# Redesigning a minibinder against a Uma2 family endonuclease

The target is a Uma2 family endonuclease (restriction endonuclease fold) from Pseudonocardiaceae.

Target sequence: MPGHLLTIEEYAALGGTDVGFTELLEGRVVTCPWSGRRHDLAVCLLAAALERQLPTGLAFVVANDLDLGLSPDDGPGFARRPDLLILGRAALDRGERLLRAADVLLVVEVVAPGSKRTDCRVKHAEYADAGIPHYWIVDLAERVSVIACRLGGSGYVDAPAVTGTFVTELPFPARLDLDALIP

Starting binder: MRRAEELAREIQERARRLVEEGDPRPVLYIEVDPSDNEEERRIFAEALLSVLQLPGFRGGGSIRVSRRER

The predicted pose of the binder on its target:
Amino acid sequence: MPGHLLTIEEYAALGGTDVGFTELLEGRVVTCPWSGRRHDLAVCLLAAALERQLPTGLAFVVANDLDLGLSPDDGPGFARRPDLLILGRAALDRGERLLRAADVLLVVEVVAPGSKRTDCRVKHAEYADAGIPHYWIVDLAERVSVIACRLGGSGYVDAPAVTGTFVTELPFPARLDLDALIP
Amino acid sequence: MRRAEELAREIQERARRLVEEGDPRPVLYIEVDPSDNEEERRIFAEALLSVLQLPGFRGGGSIRVSRRER
Repeated sequence: MPGHLLTIEEYAALGGTDVGFTELLEGRVVTCPWSGRRHDLAVCLLAAALERQLPTGLAFVVANDLDLGLSPDDGPGFARRPDLLILGRAALDRGERLLRAADVLLVVEVVAPGSKRTDCRVKHAEYADAGIPHYWIVDLAERVSVIACRLGGSGYVDAPAVTGTFVTELPFPARLDLDALIP
Repeated sequence: MRRAEELAREIQERARRLVEEGDPRPVLYIEVDPSDNEEERRIFAEALLSVLQLPGFRGGGSIRVSRRER
């Protein structure tokens, strides 16, 4: 167990691991095991479906470290690695390895069975606190569903879960065949 | 179909080279043209998956994709 708490800069300098990716929770490095091929395929199928529908000027990013900006200057850092991010293409031009929550339009998390309560509650609050306007929770349970969360005055306001075909105008017009995410 | 498979191979080759160069958190940048064909989108998705499963990418690497602008 590490005895000191890392800043975001110290975390950015760390290499990857052989056993999975990491995240940084208030300065503490947490190792996250692989989500499995089925989860990763669903993420990639979703990314491909959204790519054809993205407006000019937006980009998507798969599995990139994200500085939430929730910590005091030079204090213990806070970073997640969301499955998928949508942001302005200009943000990628800076070439920074860690992306900044302030640049993000949409975070998508694909949730494996058995872990969705923790991911929903914890990340739901964290992404709202980071000021991310849109958060989609994609649940790969027996039937794929999406909960679209939209930042309001005091956190996210969640739409009802959708199965089958997901259609939205926010943060951009999009249509997803959810059953296609589990071929 | 042949075009999508060639893109997939190029993506995989570039990702492998980044891992061989020893980048501890590799970042693969891809520019794509939108696809109308469902099978081409599946081929693209499988290529992305193959990259994510490479050791360097599994451990912290990422993929950044933008649409090609004219």

All structures and binding outcomes here are computed predictions, not measurements.

## E31A/F44L

With E31A/F44L, the modelled interaction is essentially unchanged. The binder's first strand gives up the salt bridge from Glu31 to target Arg89, while Leu44 in its second helix only grazes target Ala48, where phenylalanine had rested. Neither contact appears essential. Only improvements are carried forward, so the starting design remains the current lead.

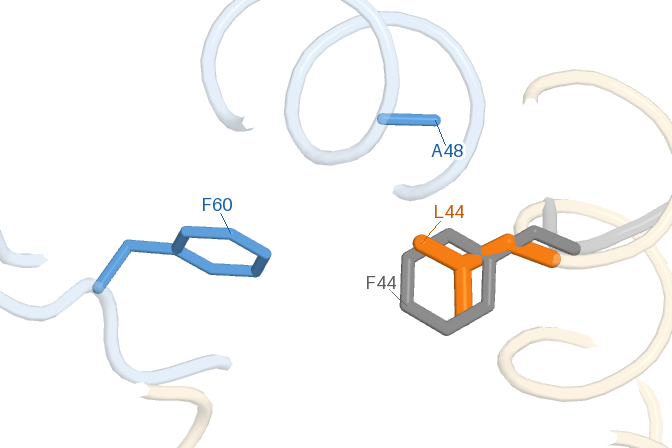
F44L beside target Ala48 and Phe60, with the old side chain in gray, the new one in orange and target residues in blue. Dashes in these pictures mark polar contacts in a single prediction; the description keeps to bonds found in a majority of the models.

## F57K/R64Q

F57K/R64Q is predicted to destabilize the complex. In the binder's second strand, Gln64 retains much of arginine's network but no longer reaches target Leu99 or the Arg97 backbone. In the preceding loop, position 57 switches its backbone hydrogen bond from target Arg81 to Thr17. Either replacement could be responsible.

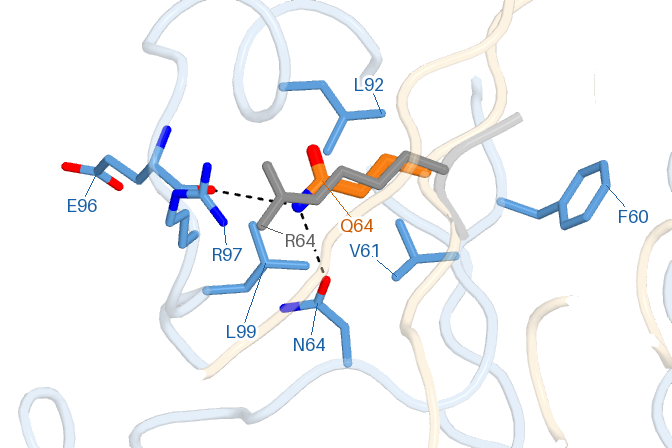
R64Q among target Val61, Asn64, Leu92, Glu96, Arg97 and Leu99.

## D23P/Q53F

Predicted stability holds level with D23P/Q53F. The binder loses the salt bridge from loop residue Asp23 to target Arg97, while its new Phe53 lies against target Arg37 and Asp40, where glutamine made little contact. The effects may cancel, or both may be small.

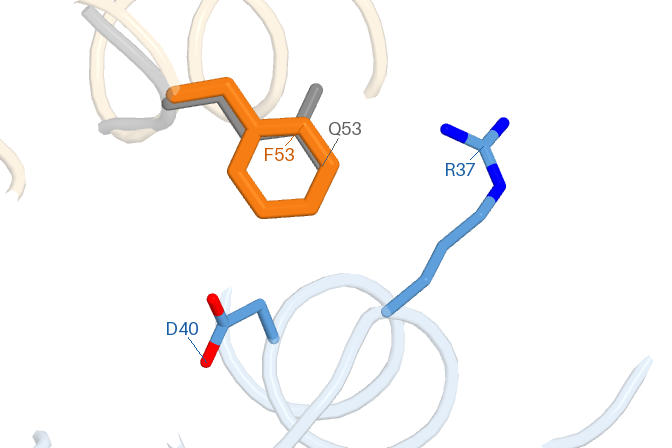
Q53F next to target Arg37 and Asp40.

## F57W

F57W makes no appreciable difference to the modelled interaction. The binder loop loses the backbone hydrogen bond from position 57 to target Arg81, and the larger ring finds no steady partner, so the added bulk seems to go unused.

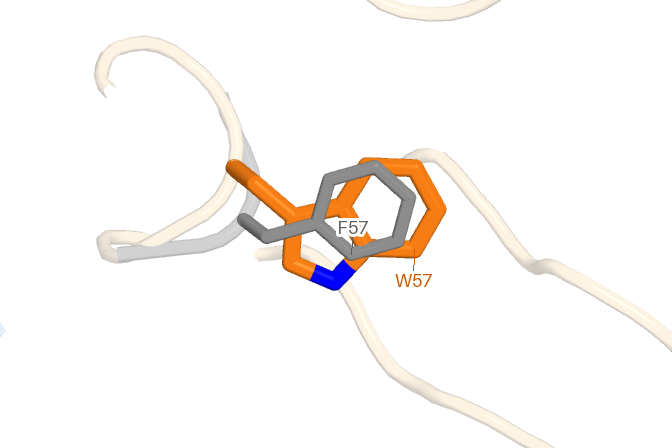
F57W, with no target residue near enough to be drawn.

## D23S/L52M

The D23S/L52M variant is predicted to bind about as well as the current lead. Binder Ser23 lacks the salt bridge to target Arg97, again suggesting that it is dispensable. In the second helix, Met52 stays against target Val62 but leaves Cys44; a flexible hydrophobic chain seems an adequate substitute for leucine.

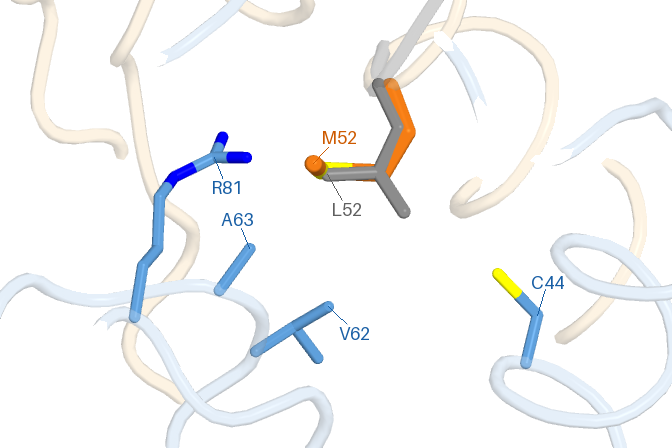
L52M with target Cys44, Val62, Ala63 and Arg81.

## G61I

G61I leaves the modelled interaction about as strong as before. Hydrogen bonds from binder positions 61 and 62 to target Arg81 and Asn64 disappear, and the isoleucine only skims the surface. New packing by binder Arg25 and Gln53 may compensate.

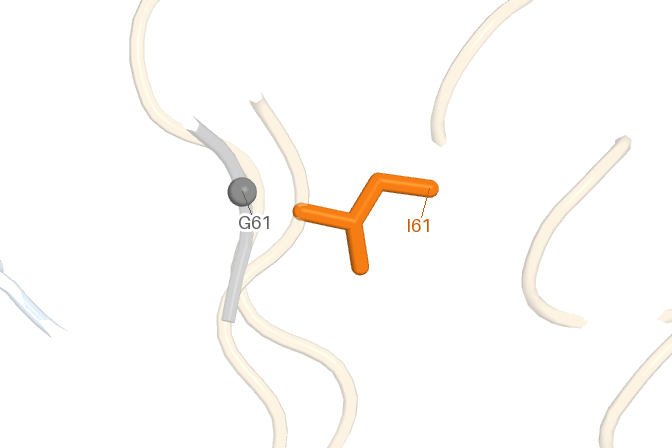
G61I, with no target residue within drawing range.

## R58A/E69D

R58A/E69D is predicted to be neutral. Both binder loop positions keep their partners despite being shortened: Ala58 still touches target Trp34, and Asp69 still pairs with target Arg89. Neither contact seems to require the longer side chain.

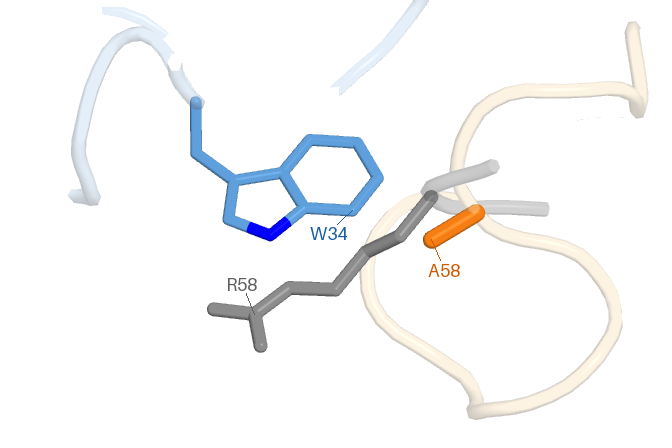
R58A alongside target Trp34.

## S35L

With S35L, the modelled interaction gets stronger. This binder loop residue moves its backbone hydrogen bond from target Arg52 to Glu51. The leucine side chain gains no steady packing, so the contacts do not readily explain the improvement, although the loop may sit differently. This variant becomes the current lead.

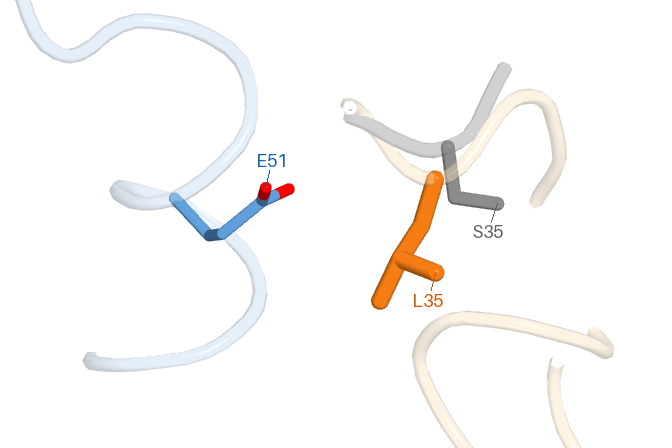
S35L near target Glu51.

## L49A/S50D

L49A/S50D is predicted to stabilize the complex. In the binder's second helix, Ala49 still touches target Asp40 and Leu41 but releases Arg37, which now forms a salt bridge with binder Asp50; serine had no steady partner there. Nearby, binder Gln53 gains a hydrogen bond to the backbone of target Ser35.

Trimming the leucine may free the arginine to meet the new carboxylate, though neither replacement is tested alone. Both join S35L in the current lead.

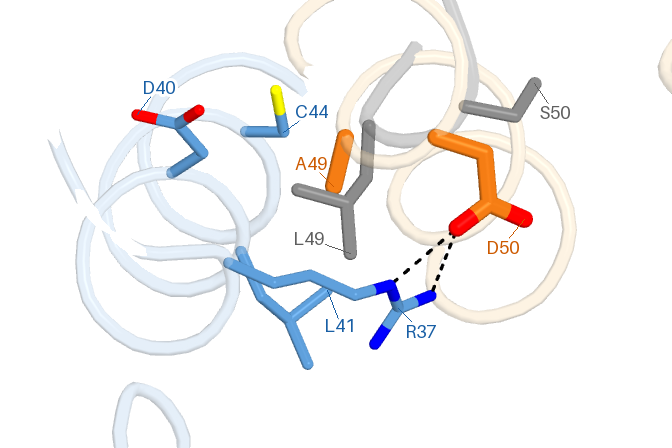
L49A/S50D facing target Arg37, Asp40, Leu41 and Cys44.

## L52W

L52W weakens the modelled interaction. Binder Trp52 keeps contact with target Val62 but exchanges Asp40 for Ala63, and neighboring binder Gln53 loses its hold on target Ser35 and Arg37. Since methionine was tolerated in an earlier variant, the bulky, rigid ring probably disturbs how the helix sits.

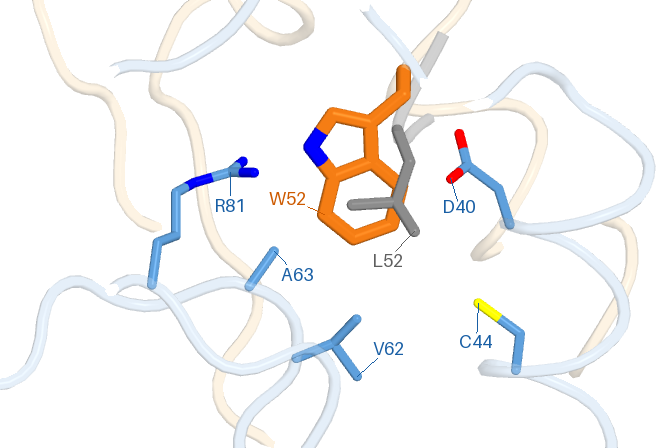
L52W amid target Asp40, Cys44, Val62, Ala63 and Arg81.

## I63V

Predicted binding stays much the same with I63V. This binder strand position pairs with target Val62 through a hydrogen bond between backbones, which survives the loss of a side-chain carbon. Valine, like isoleucine, is well suited to a strand.

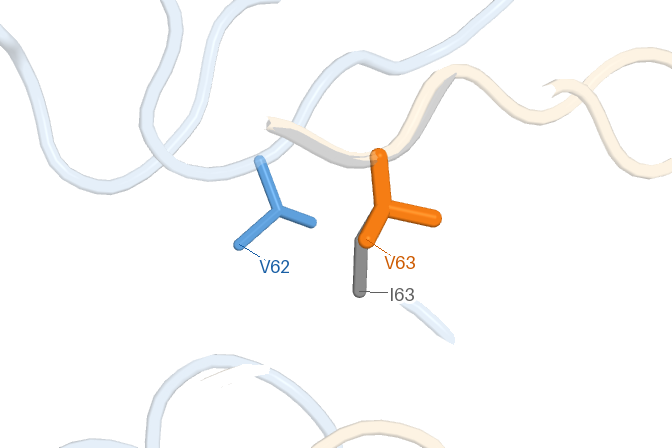
I63V opposite target Val62.

## R42P/S66Y

The R42P/S66Y pair is expected to destabilize the complex. Binder Tyr66 lies against target Ala59, Arg89 and Leu92, a patch serine hardly reached, while position 42 still only brushes target Leu45. Proline lacks the amide hydrogen that helices rely on and may strain the binder's second helix, but a cost from tyrosine cannot be excluded.

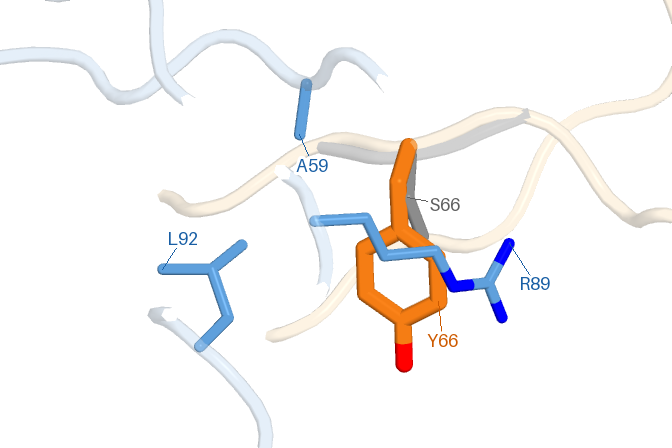
S66Y with target Ala59, Arg89 and Leu92.

## P24E/P34R

P24E/P34R neither strengthens nor weakens the modelled interaction. Binder Glu24 stays against target Gly15 and adds a hydrogen bond to the Gly16 backbone. In another binder loop, Arg34 replaces a proline that scarcely met the target and brings positive charge near target Arg52, possibly offsetting that gain.

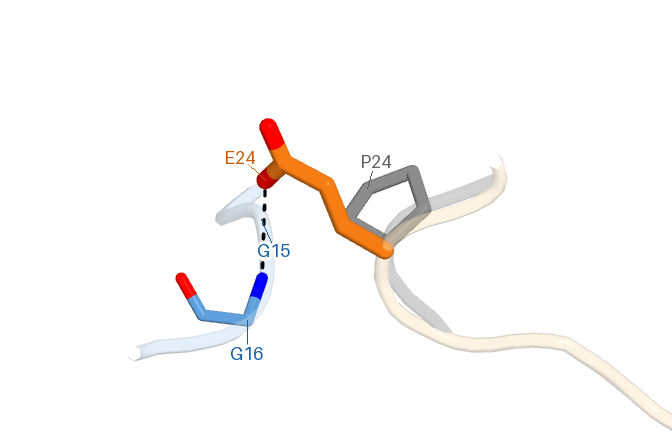
P24E beside target Gly15 and Gly16.

## G59W/I63V

With G59W/I63V, the modelled interaction gets weaker. I63V alone was neutral and again preserves the strand pairing, which points to G59W. Where glycine made only glancing contacts, binder Trp59 presses on target Thr17, Asp18 and Gly20. Meanwhile, binder Glu46 and Gln53 lose contact with target Leu41 and Ser35, respectively, so accommodating the ring may displace the helix.

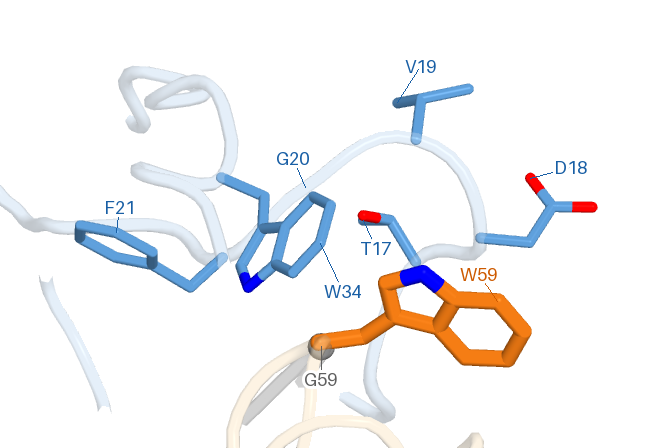
G59W near target Thr17 through Phe21 and Trp34.

## A45M/R67S

A45M/R67S is predicted to destabilize the complex severely. Binder Ala45 sat against target Cys44 and Leu45; methionine also reaches Ala48, but binder Arg41 and Phe44 lose packing, as though the helix were wedged outward. On the binder's second strand, Ser67 hydrogen-bonds to target Glu51 but lacks arginine's salt bridge to it and the backbone bond to target Arg89. Crowding and lost charge pairing may both contribute.

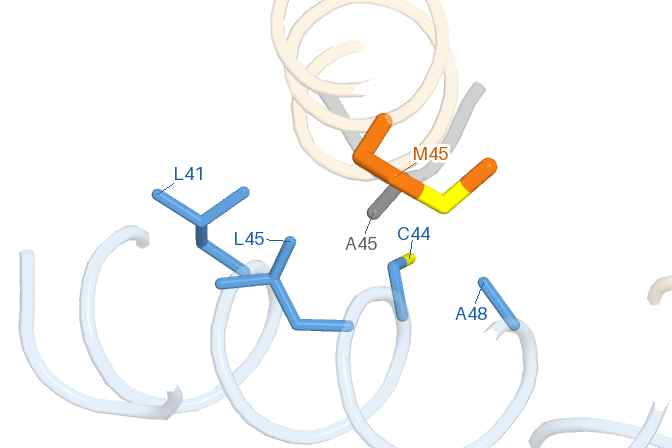
A45M facing target Leu41, Cys44, Leu45 and Ala48.

## Y29W/I63L

Y29W/I63L has little effect on predicted stability. Binder Leu63 maintains the backbone pairing with target Val62. On the first strand, Trp29 contacts target Arg89, Leu92 and Asp93, a region tyrosine only skirted, yet the extra packing brings no evident net benefit.

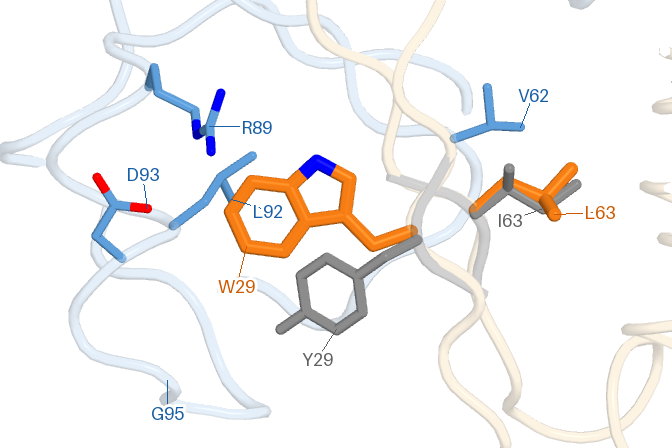
Y29W/I63L with target Val62, Arg89, Leu92, Asp93 and Gly95.

## E46D

The modelled interaction holds steady with E46D. The shorter acid in the binder's second helix trades packing against target Leu41 for a salt bridge and a backbone hydrogen bond to target Arg37. Binder Asp50 already pairs with that arginine, which may limit the value of another charge.

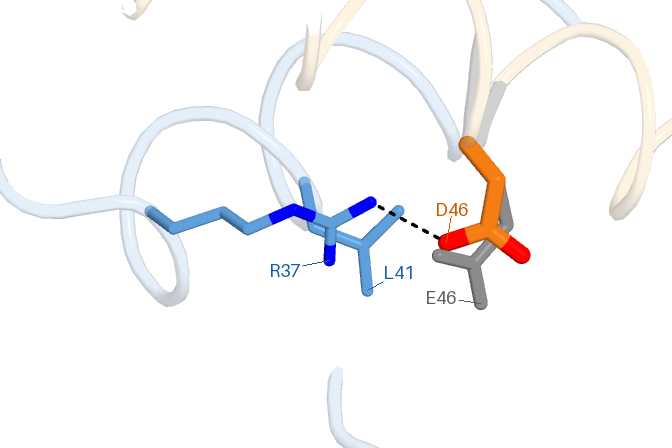
E46D near target Arg37 and Leu41.

## L28V/D50P

With L28V/D50P, the modelled interaction gets much weaker. Binder position 28 has no lasting target contact before or after, whereas Pro50 removes the salt bridge to target Arg37 and may distort the second helix. That makes D50P the likelier cause, though an effect of Val28 on the binder's fold remains possible.

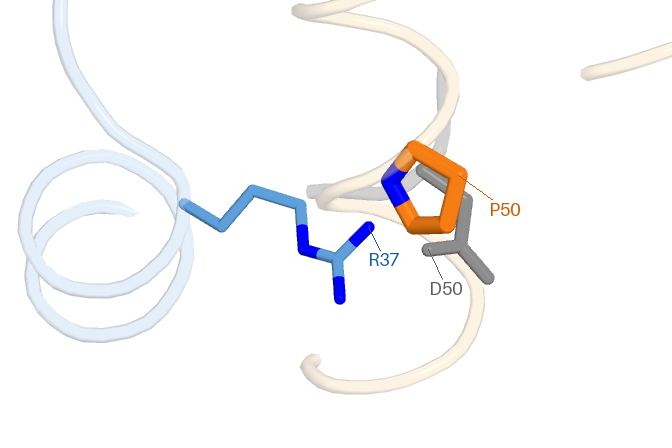
D50P beside target Arg37.

## What this target wants from a binder

The best design overall carries S35L/L49A/S50D and is predicted to bind more strongly than the starting design, with a confidently modelled interface.

Final binder: MRRAEELAREIQERARRLVEEGDPRPVLYIEVDPLDNEEERRIFAEALADVLQLPGFRGGGSIRVSRRER

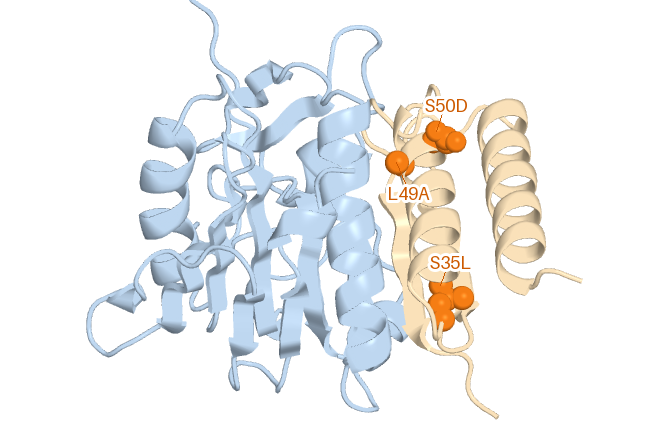
The final complex, with the target in pale blue, the binder in pale orange and the S35L/L49A/S50D side chains as orange spheres.

The predictions favor a closely seated second helix. Small side chains at binder positions 45 and 49 face the target helix spanning Asp40 to Leu45, an acid at 50 pairs with target Arg37, and a medium-sized hydrophobic residue at 52 meets target Val62. Leucine is favored over serine at binder position 35, for unclear reasons.

The binder's second strand supplies backbone pairing from positions 63 and 65 to target Val62 and Phe60, with isoleucine, valine or leucine all acceptable at 63. Variants with paired replacements suggest keeping the long binder Arg64, which reaches the target loop around Arg97, and binder Arg67, which pairs with target Glu51.

The predictions disfavor tryptophan at binder positions 52 and 59 and, less certainly, methionine at 45 and proline within the second helix. Several loop positions, including 23, 24, 58 and 61, tolerate change. Larger side chains often add contacts without improving predicted binding, so the fit of the surrounding residues matters as well.